# Nanobody mutations against an Enterococcus YdhG-like protein

The target is a YdhG-like domain-containing protein from Enterococcus.

Target sequence: MKDINEFFSTISEPEHRKRAEELFDWTMKSYPQFNVVIKWNQPMFTDHGTFIIAYSSSKKHLSIAPETVAISAFKEAIEKSGYQHTDNIIKITWDQPIDFSLLKKIIDYNIQEKIDYTKFWRE

Starting nanobody, numbered sequentially along the chain: EVQLVESGGRLVRTGGSLRLSCAASGFIFDDYSMGWFRQAPGKEREVVAAIMSFGGYPWHADFVKGRFTISRDNAKNTVYLQMNSLKPEDTAVYYCAASEKFGDIDSPKNYKYWGQGTQVTVSS

Computed backbone of the complex, before any changes:
Amino acid sequence: MKDINEFFSTISEPEHRKRAEELFDWTMKSYPQFNVVIKWNQPMFTDHGTFIIAYSSSKKHLSIAPETVAISAFKEAIEKSGYQHTDNIIKITWDQPIDFSLLKKIIDYNIQEKIDYTKFWRE
Amino acid sequence: EVQLVESGGRLVRTGGSLRLSCAASGFIFDDYSMGWFRQAPGKEREVVAAIMSFGGYPWHADFVKGRFTISRDNAKNTVYLQMNSLKPEDTAVYYCAASEKFGDIDSPKNYKYWGQGTQVTVSS
């Protein structure tokens, strides 16, 4: 996988692809400083070289990966939005609305927490 | 108790094909990235392929790209390695491994659980 368009081509359902494109477009408009980096065939958003957030899809849901620390910090808010989650991802089913206010808070938290970070991952 | 059990390793001729399976139990399989590693006698263990928990995206090392394909079946808690166009250099013990991290999949240190290995031998 070499770019984001190749990622969108892997989403076979047109309505799911459109949802993923909307989320990516919202992210880039809201955070124009972000770069998209492909690591291990996985698209990831970075700020000044550090990982901030990644999105992916499955047949059943859109997946949000903001690192474990962010999921722990926002656990109650994630559950209040009605989303299931693991320690590593937030699951938004295709029939659930995307809570952009929550995503903004999570992304802003990661940006602030990692403002002086130089490594790709949290340690 | 976490278990990873590899199967399918055997002797094959150069140019042959082989499918390895790894059955997982004792953890939430969907939450783990899975990897195939190999170790030849006198060499360090090296990553062959990995498949992410997040998004299920496969990744293959350059030396097997186009020949090997990793896949996973979350309903069966199983990860597979389809190996085609086998070469004598592919002779090794192949290990299945599981990681709770979704990144840094090419380092054995980031894998928490390991199988016992299955021998693949490729003859000329």
């Amino acid at each position: 996988m070499k770019d984001i368009n190749e990622f969108f081509s892997t989403i076979s359902e047109p309505e799911h692809r459109k949802r993923a494109e909307e989320l990516f477009d919202w992210t880039m408009k809201s955070y124009p400083q972000f770069n998209v980096v492909i690591k291990w065939n996985q698209p990831m958003f970075t700020d000044h070289g550090t990982f901030i957030i990644a999105y992916s899809s499955s047949k059943k849901h859109l997946s949000i990966a903001p690192e474990t620390v962010a999921i722990s910090a926002f656990k109650e808010a994630i559950e209040k939005s009605g989303y299931q989650h693991t320690d590593n991802i937030i699951k938004i089913t295709w029939d659930q609305p995307i809570d952009f206010s929550l995503l903004k808070k999570i992304i802003d938290y990661n940006i602030q927490e990692k403002i002086d970070y130089t490594k790709f991952w949290r340690e | 108790e976490v278990q990873l059990v590899e199967s399918g390793g055997r002797l094959v001729r150069t140019g042959g094909s082989l499918r390895l399976s790894c059955a997982a139990s004792g953890f939430i399989f969907d939450d783990y990235s899975m990897g195939w590693f190999r170790q030849a006698p006198g060499k360090e263990r090296e990553v062959v392929a990995a498949i992410m928990s997040f998004g299920g995206y496969p990744w293959h090392a350059d030396f097997v790209k186009g020949r090997f394909t990793i896949s996973r079946d979350n309903a069966k808690n199983t990860v597979y390695l389809q190996m085609n166009s086998l070469k004598p250099e592919d002779t090794a013990v192949y290990y299945c491994a599981a990681s709770e991290k979704f990144g840094d999949i090419d380092s054995p240190k980031n894998y928490k659980y390991w199988g016992q290995g299955t021998q693949v031998t490729v003859s000329s």

All structures and binding outcomes here are computed predictions, and none comes from an experiment.

## Trial 1: Tyr57→Leu

Tyr57, in the binder's CDR2 loop, rests against target residues Met1, Phe7, Asn41 and Gln42. Replacing it with leucine gives a large predicted gain, and this variant becomes the working design.

Leu57 keeps target Phe7 and Asn41, leaves Met1 and Gln42, and reaches Thr10, a helical residue like Phe7. Binder Met52 also loses its contact with target Gln42. A compact aliphatic side chain probably fits beside this helix more comfortably than a long phenol.

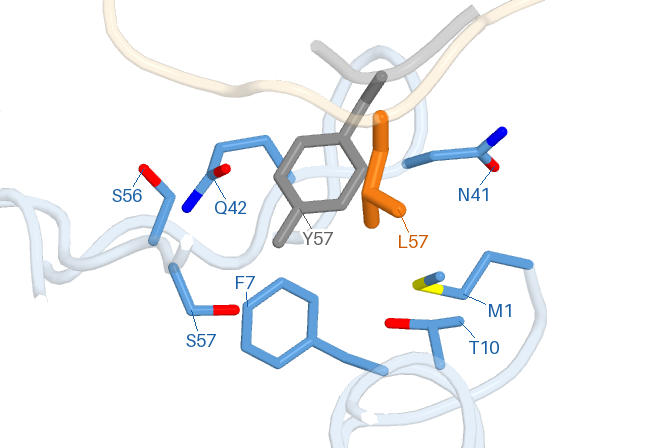
Tyr57→Leu, with the old side chain in gray, the new one in orange, and target residues including Phe7, Thr10 and Asn41 in blue. Only one of the repeated predictions is pictured each time, with dashes for its possible hydrogen bonds; the text goes by what most predictions agree on, which may be fewer bonds.

## Trial 2: Ile105→Leu

The binder's Ile105, in CDR3, lies against Trp40 in a target loop. Its isomer leucine is predicted to bind far worse, so isoleucine stays.

Leu105 still touches Trp40, but neighbouring binder Asp104 no longer does, while binder Met52 regains target Gln42. The two side chains are about equally hydrophobic, which suggests that isoleucine's particular shape helps seat CDR3 against the indole ring.

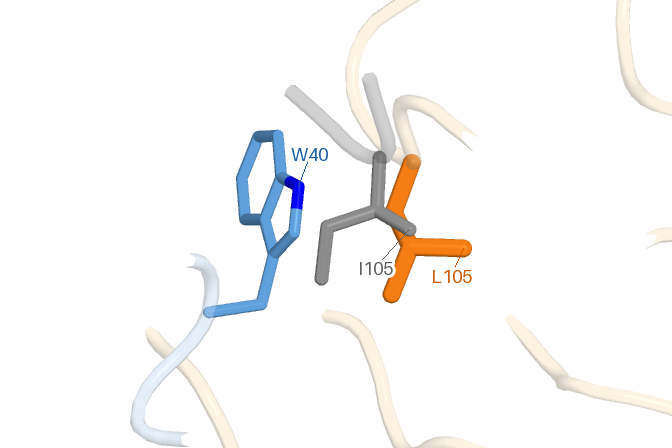
Ile105→Leu beside target Trp40.

## Trial 3: Asp31→Arg

Asp31 in the binder's CDR1 touches target Thr86, and arginine reverses its charge while adding length. The result is a large predicted loss, and the mutation is dropped.

The variant cannot be placed reliably on the target, so there are no new contacts to interpret. Either charge or size could be responsible.

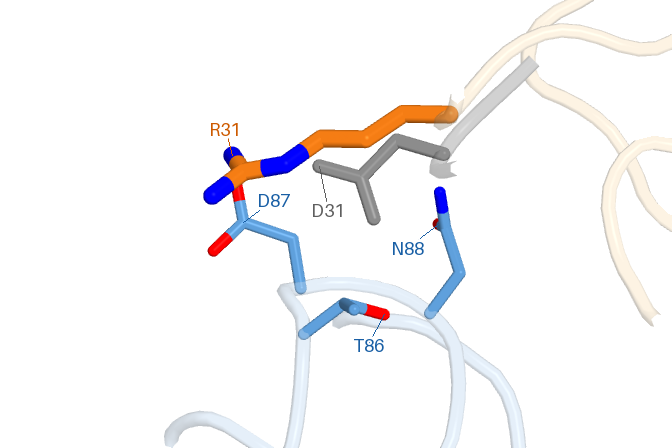
Asp31→Arg with target Thr86, Asp87 and Asn88.

## Trial 4: Trp59→His

In CDR2, binder Trp59 meets target Trp40. Histidine, a smaller and more polar aromatic, is predicted to impair binding severely, and the working design keeps tryptophan.

No dependable model of the complex emerges. An imidazole plausibly offers too little nonpolar surface to replace the contact between two indoles.

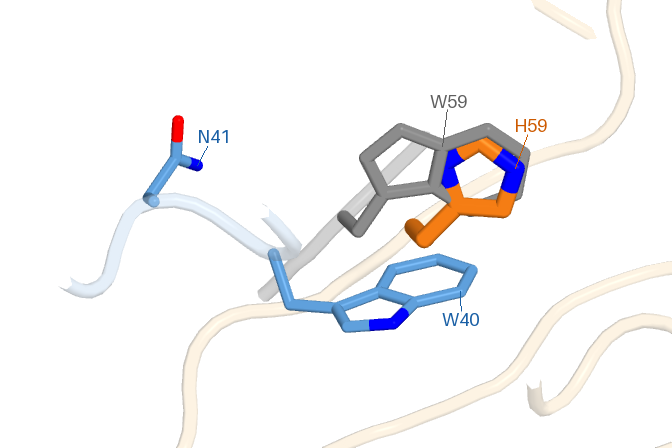
Trp59→His with target Trp40 and Asn41.

## Trial 5: Trp59→Val

This mutation trades the same binder tryptophan, still against target Trp40, for a short, branched valine. It too brings a large predicted loss and is set aside.

The binding geometry is again uncertain. Taken with histidine, the result suggests that neither aromaticity nor hydrophobicity is enough without tryptophan's reach and broad face.

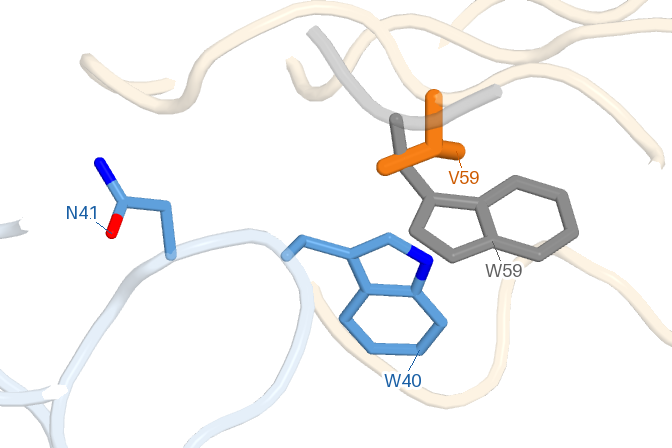
Trp59→Val with target Trp40 and Asn41.

## Trial 6: Asp31→His

Histidine puts a mostly neutral ring in place of the binder's Asp31, next to target Thr86. This variant is predicted to bind much worse, so aspartate remains.

Its position on the target is unresolved. A full charge reversal is apparently not needed to do harm, and removing the acid or adding bulk may suffice.

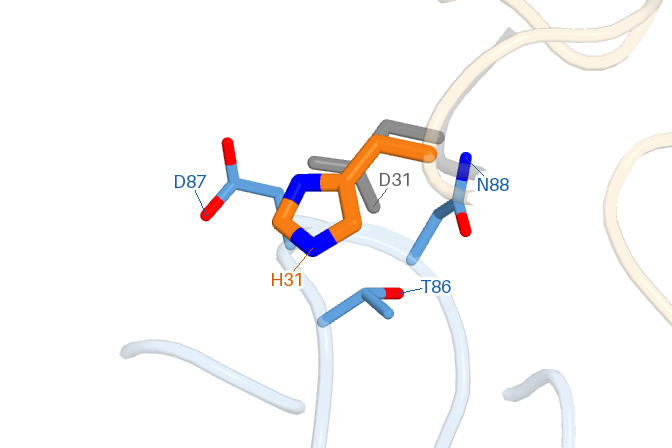
Asp31→His near target Thr86, Asp87 and Asn88.

## Trial 7: Gly103→Ile

Binder Gly103, in CDR3, only grazes target Trp40 and Trp121. Giving it an isoleucine side chain leaves predicted binding about the same, and the mutation is not carried forward.

Ile103 leans on target Trp121, and binder Phe102 gains a backbone hydrogen bond to target Asn88. There seems to be room for a side chain here, though the contacts do not explain why these additions bring no benefit.

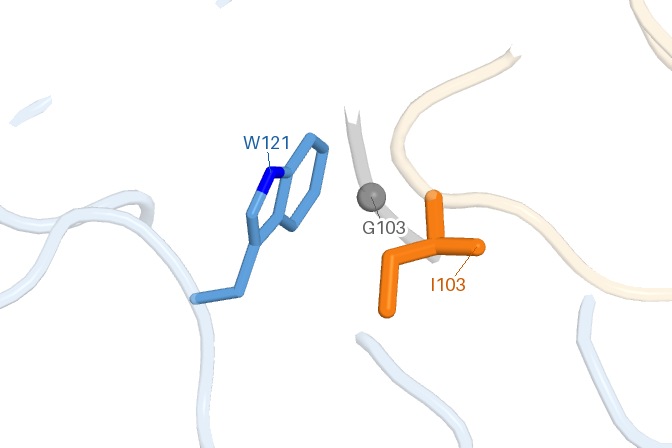
Gly103→Ile beside target Trp121.

## Trial 8: Asp31→Asn

Asparagine closely matches the shape of binder Asp31, which touches target Thr86, but carries a neutral amide. The predicted loss is large, and the working design is unchanged.

Asn31 still contacts Thr86. With size and that contact preserved, the missing negative charge is the likeliest cause, an explanation that also fits arginine and histidine.

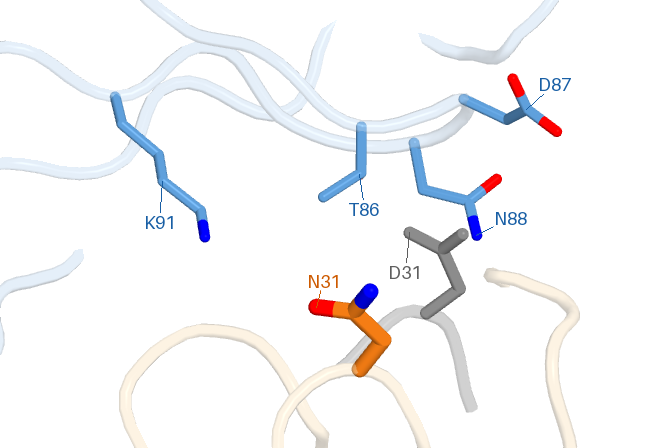
Asp31→Asn with target Thr86, Asp87, Asn88 and Lys91.

## Trial 9: Ile105→Ala

Alanine trims binder Ile105 to a methyl group where it meets target Trp40. This is predicted to impair binding greatly, and isoleucine is retained.

Ala105 remains in contact with Trp40, while binder Phe54 loses target Gln42. Alanine probably covers too little of the ring. Together with leucine, it suggests that both volume and shape matter here.

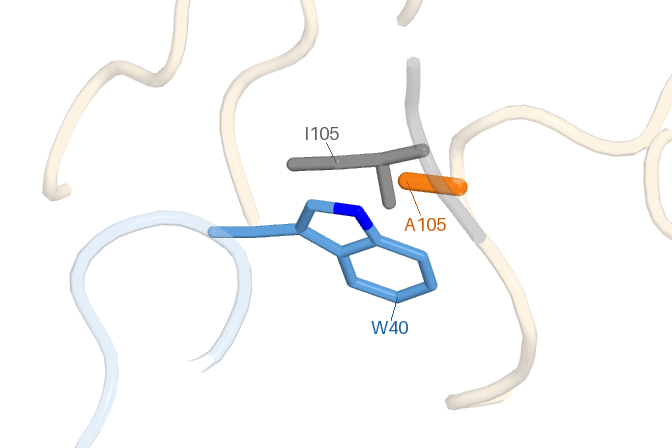
Ile105→Ala beside target Trp40.

## Trial 10: Asp31→Tyr

A phenol replaces the short acid of binder Asp31 alongside target Thr86. The variant is predicted to bind far worse and is discarded.

Modelling yields no trustworthy arrangement of the partners. Loss of the negative charge remains the common thread, with bulk a possible extra cost.

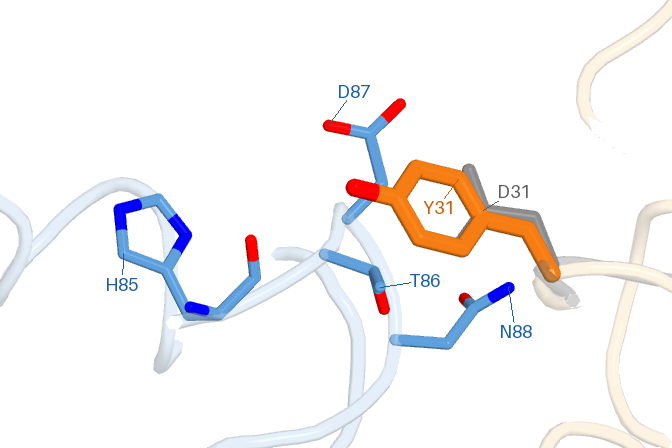
Asp31→Tyr laid onto the earlier design's pose, with target His85, Thr86, Asp87 and Asn88.

## Trial 11: Phe102→Asn

Phe102 in the binder's CDR3 contacts target Phe51, Ala65, Glu67, Asn88 and Trp121. Swapping it for asparagine causes a large predicted loss, so phenylalanine stays.

The complex is too uncertain to assign contacts. A small polar amide is presumably a poor substitute for a ring that covers nonpolar strand residues such as target Phe51 and Ala65.

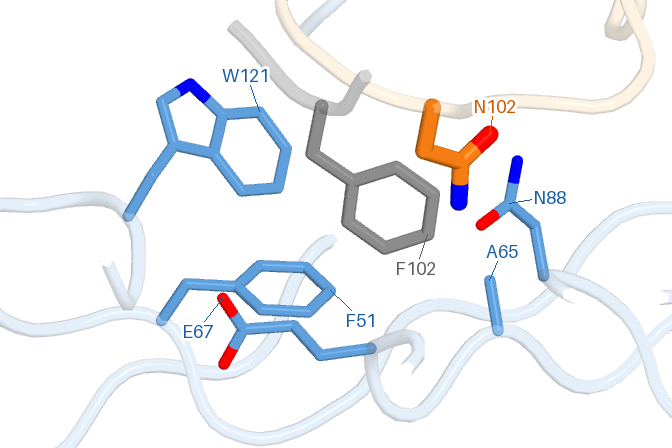
Phe102→Asn among target Phe51, Ala65, Glu67, Asn88 and Trp121.

## Trial 12: Pro58→His

Binder Pro58, in CDR2, makes a backbone hydrogen bond to target Asn41. Histidine here is predicted to impair binding sharply and is not adopted.

The variant has no well-defined placement. Histidine has a backbone carbonyl too, so proline's value may lie in holding the loop in shape, although crowding by the larger ring cannot be excluded.

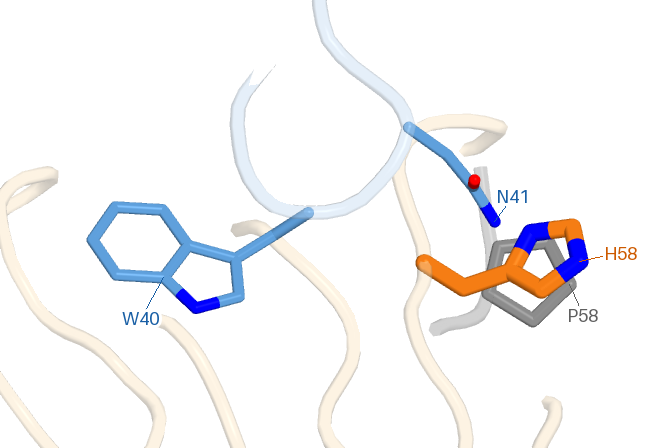
Pro58→His overlaid on the earlier design's pose, with target Trp40 and Asn41.

## Trial 13: Gly103→Lys

Lysine adds a long, positively charged side chain at binder Gly103, which makes only glancing contact with target Trp40 and Trp121. The mutation is predicted to improve binding and joins Leu57 in the working design.

Lys103 lies along target Trp121 and hydrogen-bonds to the backbone of target Arg122. Isoleucine also reaches Trp121 without a predicted gain, so lysine's advantage probably comes from the polar tip at the end of its flexible hydrocarbon stem.

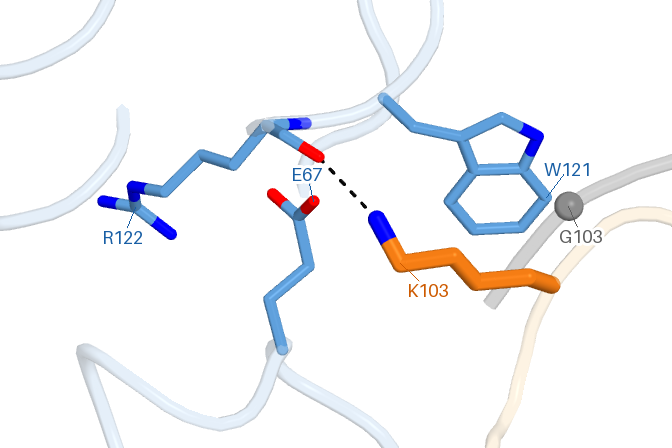
Gly103→Lys with target Glu67, Trp121 and Arg122.

## Trial 14: Phe54→Leu

Phe54 in the binder's CDR2 sits against target Gln42, Ser56, Ser63 and Ile89, with a backbone hydrogen bond to Ser63. With leucine, predicted binding is essentially unchanged, and the working design keeps phenylalanine.

Leu54 preserves all of these interactions and also touches target Ala65. The site appears to accept a sizeable hydrophobic group without requiring an aromatic ring.

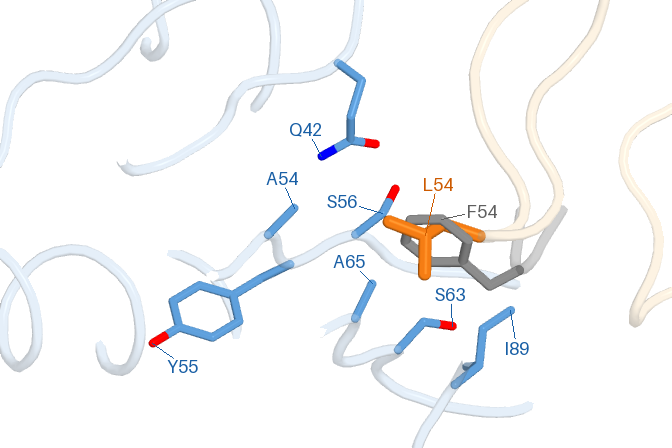
Phe54→Leu among target residues including Gln42, Ser56, Ser63, Ala65 and Ile89.

## Trial 15: Asp106→Ser

The binder's Asp106, in CDR3, rests on target Trp40. Shortening it to a neutral serine gives a predicted loss, so aspartate is kept.

Ser106 hardly reaches Trp40, and binder Asp104 loses both its packing and its hydrogen bond with target Trp121. Asp106 may therefore help position the surrounding loop as well as making its own contact.

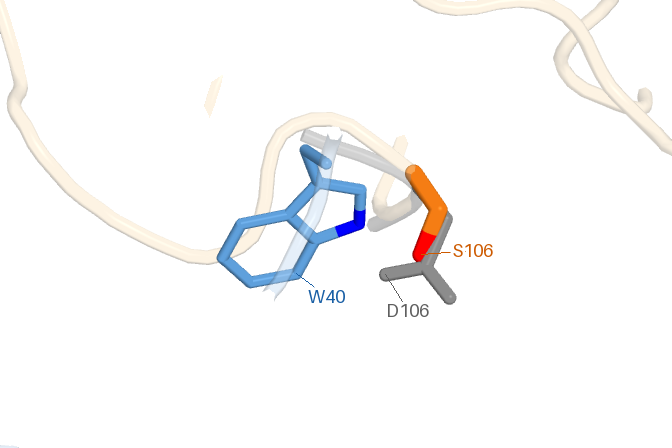
Asp106→Ser beside target Trp40.

## Trial 16: Asp31→Phe

In the current working design, binder Asp31 touches target Thr86 and forms a salt bridge with target Lys91. The phenylalanine variant is predicted to bind much worse and is rejected.

It cannot be positioned with any certainty. A phenyl ring cannot form that salt bridge, and pairing with Lys91 offers a plausible reason why every replacement tried here, even asparagine, fares poorly.

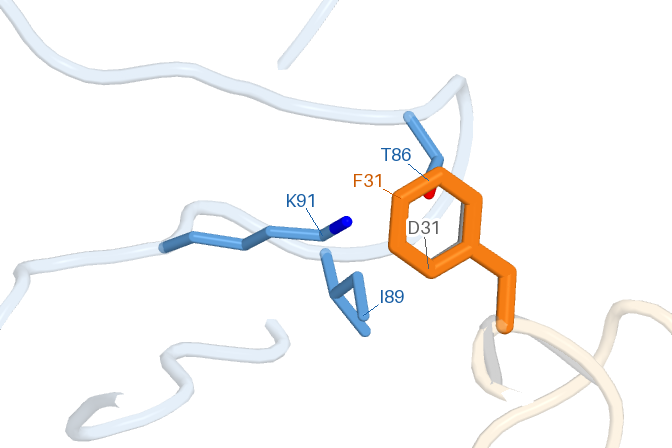
Asp31→Phe laid onto the earlier design's pose, with target Thr86, Ile89 and Lys91.

## Trial 17: Phe102→Arg

Binder Phe102 now nestles among target Gln42, Met44, Phe51, Ala54, Ala65 and Trp121. Arginine is predicted to impair binding, and the working design stays as it is.

Arg102 leaves that patch and contacts target Ile89. Binder Phe54 exchanges packing against target Gln42 and Ser56 for Thr86 and Lys91, and gains a backbone hydrogen bond to Ser56. Binder Asp31 loses target Thr86. As with asparagine, a polar group seems unsuited to the largely nonpolar patch, and the rearranged contacts apparently do not compensate.

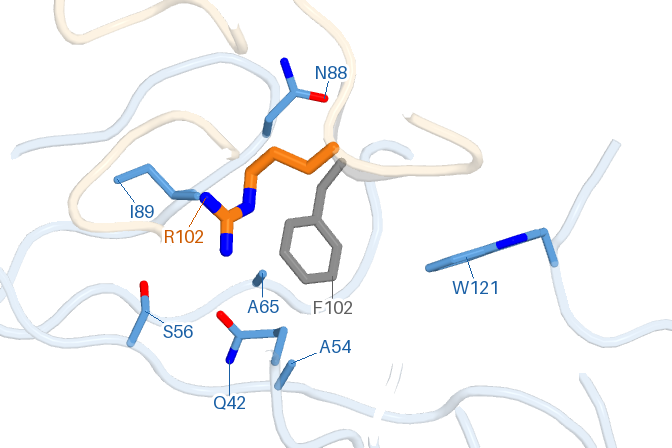
Phe102→Arg with target residues including Gln42, Ala54, Ala65, Ile89 and Trp121.

## The final design: Tyr57→Leu and Gly103→Lys

The best design in the series carries these two mutations and is predicted to bind far better than the starting nanobody, with a confidently modelled interface.

Final sequence: EVQLVESGGRLVRTGGSLRLSCAASGFIFDDYSMGWFRQAPGKEREVVAAIMSFGGLPWHADFVKGRFTISRDNAKNTVYLQMNSLKPEDTAVYYCAASEKFKDIDSPKNYKYWGQGTQVTVSS

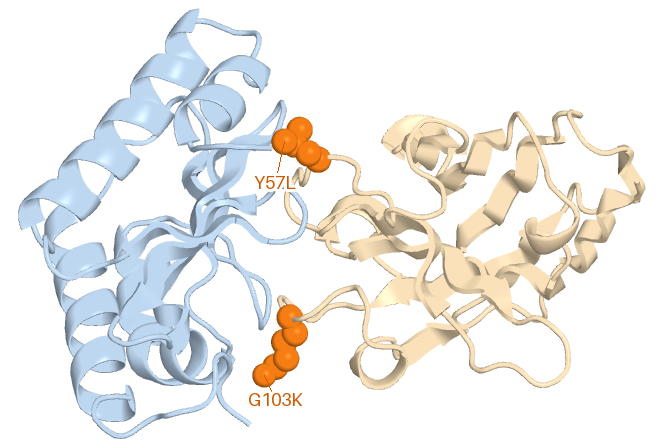
The final complex, with the target in pale blue, the binder in pale orange, and the side chains from Tyr57→Leu and Gly103→Lys as orange spheres.

## What this target wants from a binder

The predictions favor close packing around target Trp40, which binder Met52, Trp59, Asp104, Ile105 and Asp106 all touch. Among the residues tried, binder position 59 does best with a full indole, 105 with isoleucine's size and branching, and 106 with aspartate.

On the target's strands, the predictions favor hydrophobic side chains: phenylalanine at binder position 102, and either phenylalanine or leucine at 54. Beside target Thr10, leucine is strongly preferred to tyrosine at binder position 57.

The favored charged residues are binder Asp31, paired with target Lys91, and binder Lys103, reaching past target Trp121 to the Arg122 backbone. Hydrogen bonds also link binder Pro58, Glu100 and Asp104 to target Asn41, Asn88 and Trp121, respectively, though only Pro58 is tested by mutation.

The changes to avoid, on these predictions, are removing the binder's negative charge at 31, putting polar groups at 102, shrinking 59, 105 or 106, and replacing Pro58 with histidine. Even conservative swaps deserve caution, since Asp31→Asn and Ile105→Leu both bring large predicted losses.